# Shaping a minibinder against a putative pterin-4-alpha-carbinolamine dehydratase

The target was a putative pterin-4-alpha-carbinolamine dehydratase from Paenibacillaceae.

Target sequence: MAKVEKLPKAVVDEALSGLEGWAREDEQWLCCTYKLASFKDAIAFVQRVAVIAEEMDHHPSISIDYKKVILRLSTHDAGGLTELDLHAARRYNESAAYFLTG

Starting minibinder: MTRLERIEAIAARVQARFRRAADDDAVLDEVERAARRGLALVRDPRRARKLRRAIRDLRDPDLRPDGLLNVVGQLSELEFREELRVRAQ

Predicted starting complex, target first:
Amino acid sequence: MAKVEKLPKAVVDEALSGLEGWAREDEQWLCCTYKLASFKDAIAFVQRVAVIAEEMDHHPSISIDYKKVILRLSTHDAGGLTELDLHAARRYNESAAYFLTG
Amino acid sequence: MTRLERIEAIAARVQARFRRAADDDAVLDEVERAARRGLALVRDPRRARKLRRAIRDLRDPDLRPDGLLNVVGQLSELEFREELRVRAQ
């Protein structure tokens, strides 16, 4: 598999326009806060995050503040943000949207 | 159609339907058939095993919600991996 390389800032910025709730925290990190309906839902969402992270072998920083889940993504080995971070962010948004609608 | 285009079409078809599949047997059958077509395109045996398990879970009402999410997830990963492979060429 080809090595995933650090993306130019402009490429990340364009991708972020399609990633609701995700923003660049700095050159190396994307961040999103998800507000769930309950603490139980926040925990259930984190369980889905764990499944996705293991599928991708690419793991976010996960923080839980009651009903809020804060996810941060970076590709340390590339020294910044890569296609893995953007794909993961997309996967987490899809999971959160479907998990919450019901 | 290219391999990537076939994968994209399969993933899109499932994505559009999987919520309704939880409560509609005809839609569930559509999702299962599309997922089986996706399974035939998986190159990695470990991913194939995971997708096959997710498809099997669709048949059990207690496991179906997780099965649907896992089918969607495995197809999303199949699409992403193929995109990366094509770009690296």

All structures were computed models, and every effect on binding was predicted from them rather than measured.

## Along the binder's fourth helix

Round 1 tried E77Q, in the binder's fourth helix, and the variant was predicted to bind less tightly than the starting design. The substitution removed a negative charge while keeping nearly the same shape. Neither version could be placed reliably on the target, so there were no contacts to explain the difference. The starting design remained the incumbent.

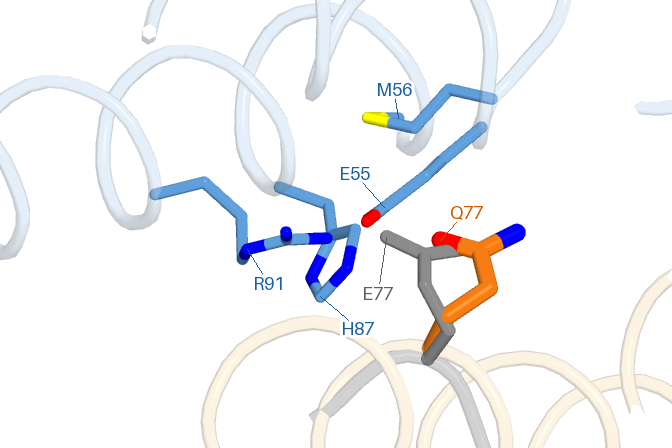
E77Q near target E55, M56, H87 and R91, with the old side chain in gray, the new one in orange and the target's residues in blue. Dashes in these pictures mark polar contacts in a single prediction; the text goes by what most predictions agree on, which may be fewer bonds.

Once E79R was introduced in round 2, the binder was predicted to hold the target far more tightly. The model now settled into a credible pose, with binder R79 forming a salt bridge to target E94, although it also lay near the positively charged target R90. In that pose a glutamate would have faced the acidic E94, so reversing the charge plausibly turned a repulsion into an attraction. E79R was carried forward.

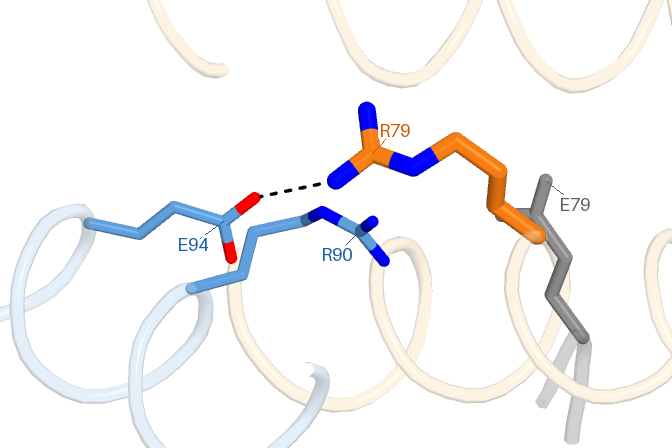
E79R, shown with target R90 and E94.

Round 3 made R79I, which, with the new incumbent as the baseline, sharply lowered the predicted affinity. Isoleucine found no lasting partner on the target. The salt bridge disappeared, and Q15, in the binder's first helix, also stopped resting against target E94. Relief from the like charge of target R90 apparently counted for much less than the loss of arginine's reach and charge, and R79 stayed.

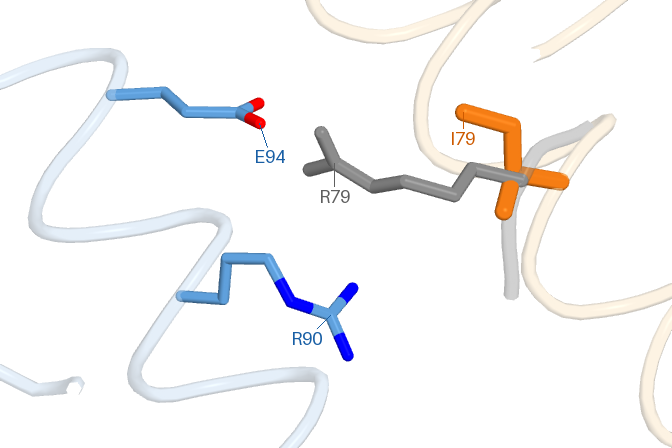
R79I, shown with target R90 and E94.

P65V, in round 4, was likely an improvement. This position, early in the fourth helix, lay against target Y98 whether it held proline or valine, and further along the helix binder R79 gained packing against target R90. Valine offers a branched hydrophobic surface to an aromatic ring and lifts proline's constraint on the backbone, so it may have let the helix seat itself better. The incumbent became P65V/E79R.

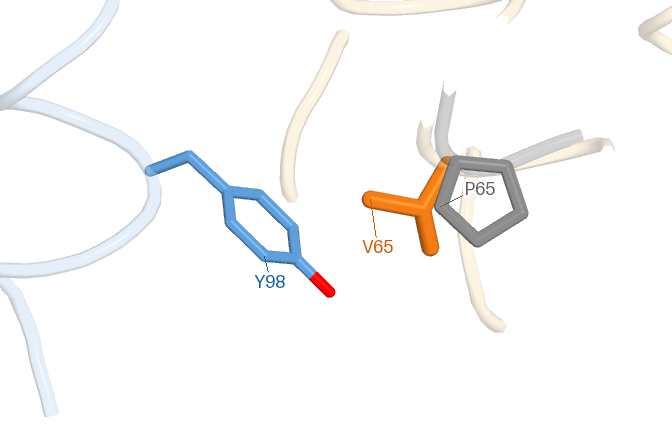
P65V beside target Y98.

The Q74R substitution of round 5 seemed to hurt predicted binding. Binder Q74, in the middle of the fourth helix, had made a hydrogen bond to target E55, whereas arginine lay against that glutamate and formed a salt bridge with it. On paper that looked like a good trade, and the contacts did not explain the result. One possibility was that ordering and partly desolvating a long charged side chain cost more than the pairing returned. Q74 was kept.

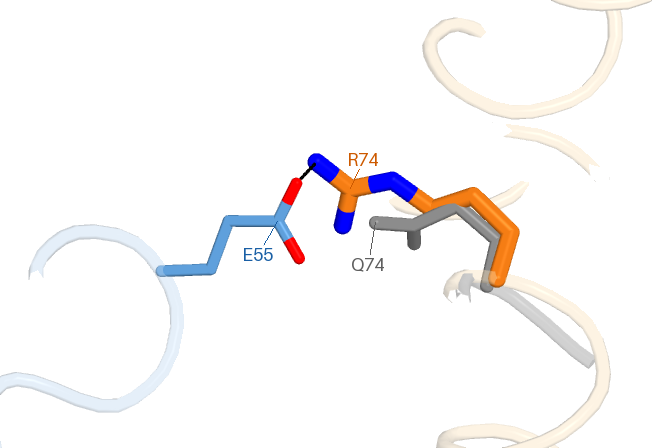
Q74R beside target E55.

## The C-terminal end of the fourth helix

Under R87Q, in round 6, computed binding was worse. Binder R87, close to the C-terminus, had formed a salt bridge with target E83, and the shorter, neutral glutamine only grazed that residue. This suggested that the charge pair contributed even so near the end of the chain, and the arginine was retained.

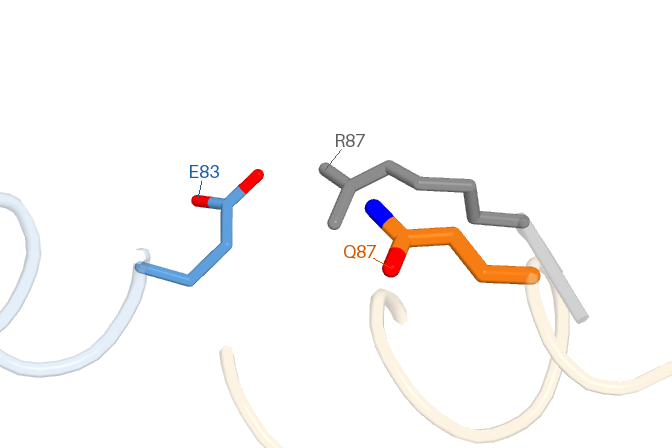
R87Q beside target E83.

Round 7 tested F80I, and this variant was predicted to bind far less tightly than the incumbent. The ring of binder F80 had rested on target E83, L84 and H87. Isoleucine kept H87 but otherwise leaned toward target R90 and R91. Packing was also lost along the helix, between binder L69 and target S95, binder E77 and target H87, and binder R79 and target R90. The broad, flat ring appeared to help seat the whole helix in a way the branched side chain could not, so F80 stayed.

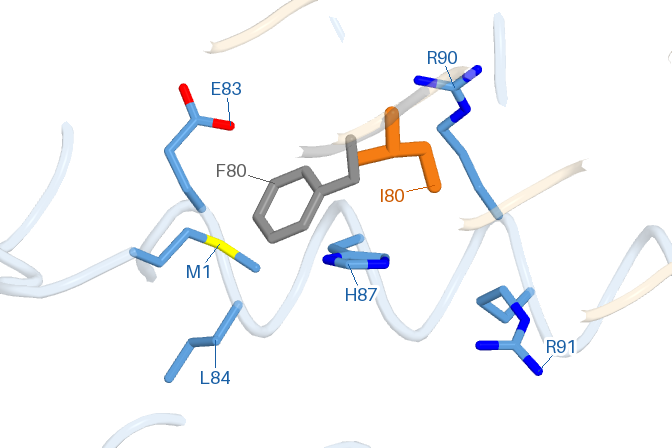
F80I among target M1, E83, L84, H87, R90 and R91.

## The surfaces around target Y98 and H87

With F18M in place in round 8, the binder was modelled as gripping the target far more tightly. Position 18, in the first helix, contacted target Y98 both before and after. The gains appeared nearby, where binder A22 came against Y98 as well and binder D66 formed a salt bridge with target R48. A flexible methionine probably moulded itself to the tyrosine better than a rigid ring had, allowing its neighbours to close in. The incumbent became F18M/P65V/E79R.

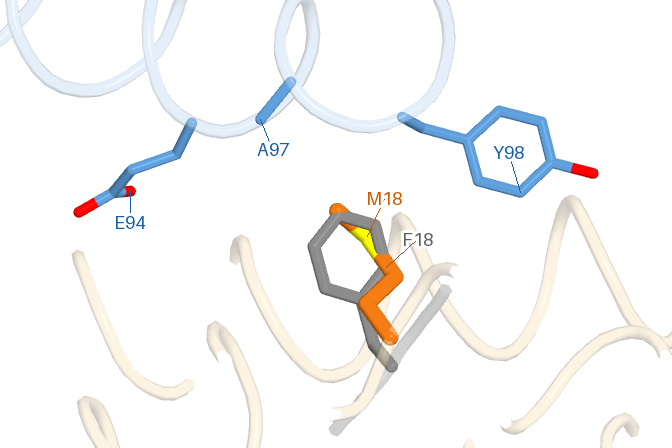
F18M, shown with target E94, A97 and Y98.

Against that baseline, F80V in round 9 greatly reduced the expected affinity. In this incumbent, binder F80 lay across target E83 and H87, while valine reached only H87. Like isoleucine, valine branches close to the backbone and is not an ideal helix former, and it is smaller still. It seemed unable to cover the surface that the ring had covered, and it was discarded.

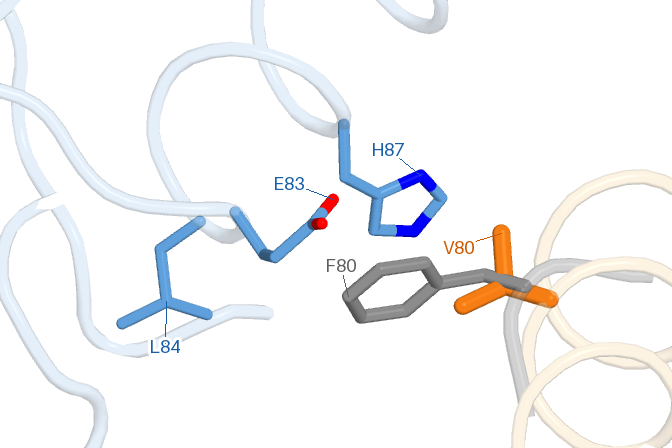
F80V, shown with target E83, L84 and H87.

Round 10 brought L69F, in the fourth helix, which was likely a step forward. Leucine had touched target R48, S95 and Y98, and phenylalanine kept them all while extending to target F99. Binder V72 also came to rest on target E94. In exchange, binder N70 lost its hydrogen bond to target R48, and binder R79 lost its salt bridge to target E94. Fuller packing against the target's neighbouring aromatic rings apparently outweighed those polar losses, and L69F joined the incumbent.

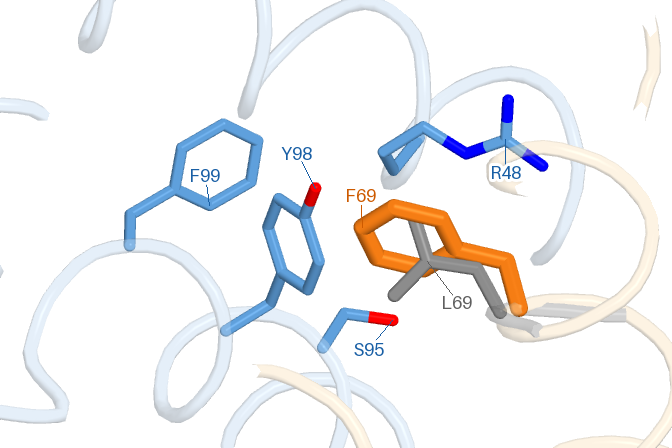
L69F among target R48, S95, Y98 and F99.

In round 11, the R79V substitution appeared to weaken modelled binding. Binder R79 no longer paired with target E94, but it still lay along target R90 despite their like charges. Valine made no persistent contact, and the salt bridge from the binder's own E83 to target R90 vanished too. Together with R79I, this implied that arginine offered a useful length of side chain as well as a charge. It was kept.

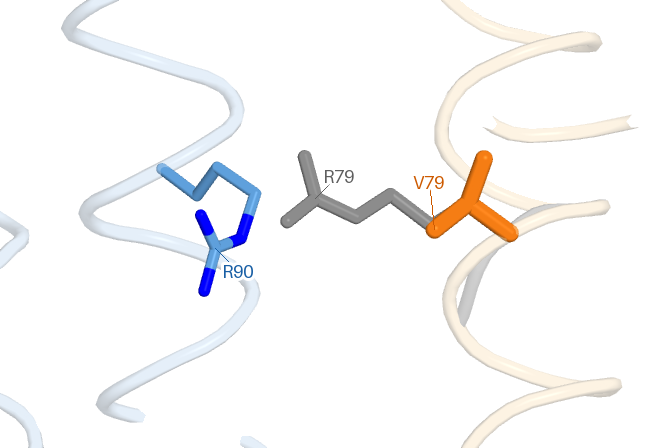
R79V beside target R90.

Under F80L, in round 12, predicted binding was poorer. Phenylalanine now touched target M1, E83, L84 and H87, of which leucine retained only H87, and the hydrogen bond from binder Q74 to target E55 was lost. Leucine suits a helix well, so branching near the backbone could not be the whole explanation at this position. What isoleucine, valine and leucine all lacked was the breadth of an aromatic ring, which was the more likely common cause. F80 remained.

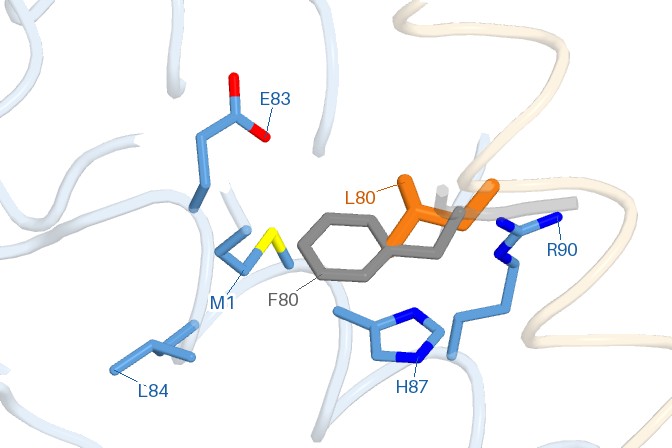
F80L among target M1, E83, L84, H87 and R90.

The M18A variant of round 13 was predicted to bind much more weakly than the incumbent. Alanine scarcely reached target Y98, where methionine had packed. Binder R19 and A22 also came away from that ring, and binder Q15 lost its hydrogen bond to the backbone of target E94. A new contact between binder F69 and target I52 did not compensate. The earlier gain from F18M therefore seemed to be about more than shedding bulk: the position appeared to need a side chain both pliable and long enough to lie on the tyrosine. M18 was retained.

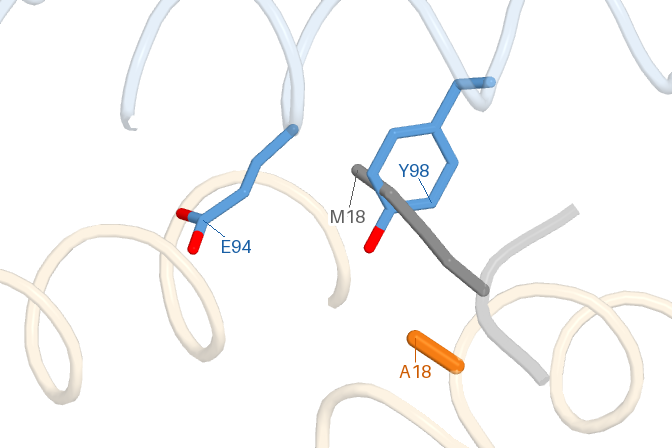
M18A, shown with target E94 and Y98.

## The polar contacts and the middle of the fourth helix

Once E77D was made in round 14, the binder was expected to hold the target about as before. Binder E77 had formed a salt bridge with target R91 and had both packed against and hydrogen-bonded to target H87, while sitting near the like charge of target E55. Aspartate kept the salt bridge, the hydrogen bond and the acidic neighbour. It gave up the packing on H87, and binder Q74 lost its hydrogen bond to E55. An acid of either length seemed adequate, and with no clear gain the incumbent kept E77.

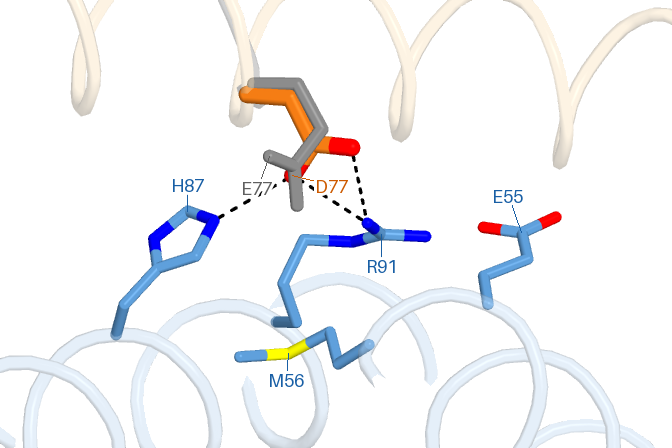
E77D near target E55, M56, H87 and R91.

In round 15, R87T lowered the computed affinity relative to the incumbent. Threonine had no stable contact with the target, so the salt bridge to target E83 was gone, and binder V72 also left target E94. Binder R79 recovered its salt bridge to E94, but that did not make up the difference. Both glutamine and threonine had now fallen short here, which supported a role for a long, positively charged side chain. R87 stayed.

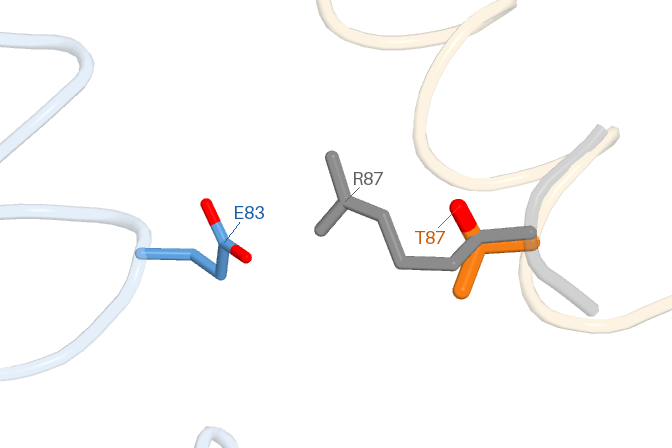
R87T beside target E83.

Q15N, in round 16, was likely a wash. In the first helix, binder Q15 had lain against target E94 and donated a hydrogen bond to its backbone, while the shorter asparagine only brushed that residue. Losing those contacts carried no evident penalty, which suggested that they contributed little by themselves. The incumbent was left unchanged.

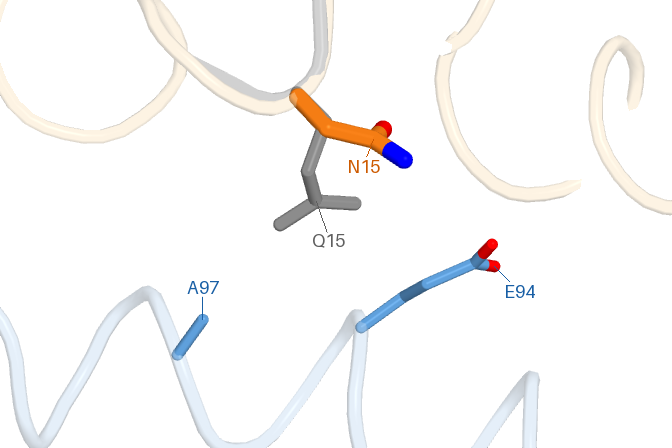
Q15N, shown with target E94 and A97.

The G73Y substitution of round 17 seemed to hurt predicted binding badly. Binder G73, in the middle of the fourth helix, had made only glancing contact with target R91. Tyrosine reached target I52, but the adjacent binder Q74 lost its hydrogen bond to target E55. That bond had also gone under E77D with no net cost, so its loss was unlikely to be the whole story. More probably glycine allowed a close approach that the large ring obstructed. G73 was kept.

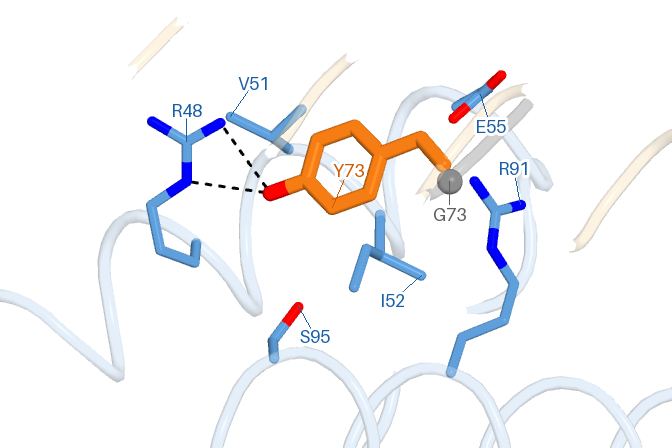
G73Y among target R48, V51, I52, E55, R91 and S95.

## The interface as a whole

The best design was F18M/P65V/L69F/E79R. It was predicted to bind far better than the starting sequence, and its interface was modelled with confidence.

Final minibinder: MTRLERIEAIAARVQARMRRAADDDAVLDEVERAARRGLALVRDPRRARKLRRAIRDLRDPDLRVDGLFNVVGQLSELRFREELRVRAQ

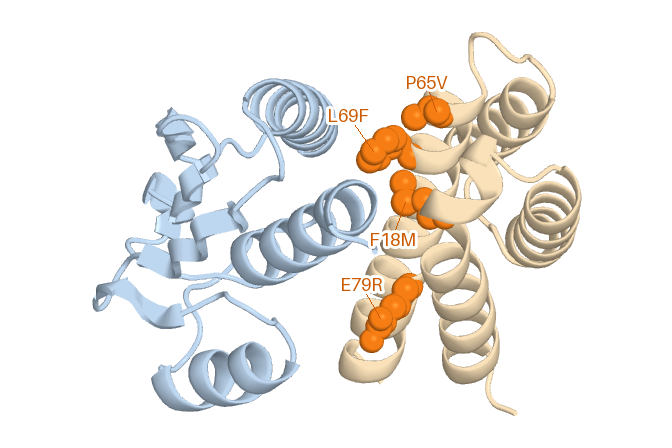
The whole final complex, with the target in pale blue, the binder in pale orange and the side chains that differ from the start as orange spheres.

The predictions favored a binder that surrounded target Y98 with well-fitted, largely nonpolar surface. Binder M18, R19 and A22 supplied it from the first helix, and V65 and F69 from the fourth, with binder D66 pairing with target R48 alongside. Position 18 did best with a long, flexible methionine, far ahead of either phenylalanine or alanine. Position 65 preferred valine to proline, and position 69 benefited from an aromatic ring that could also reach target F99.

Further along the fourth helix, the models favored an aromatic ring at binder position 80, spread over target M1, E83, L84 and H87. Around it they favored arginine at position 79, lying along target R90, and arginine at position 87, paired with target E83. Either acid served at position 77, facing target H87 and R91, and glutamine did better than arginine at position 74. In the first helix, position 15 accepted either glutamine or asparagine.

The predictions argued against aliphatic replacements for binder F80, short branched residues at position 79, shorter neutral ones at 87, truncation at 18 and a bulky ring at 73. They also cautioned against judging a substitution by its salt bridges alone, since Q74R gained one and fared worse, while L69F gave one up, extended the packing and fared better.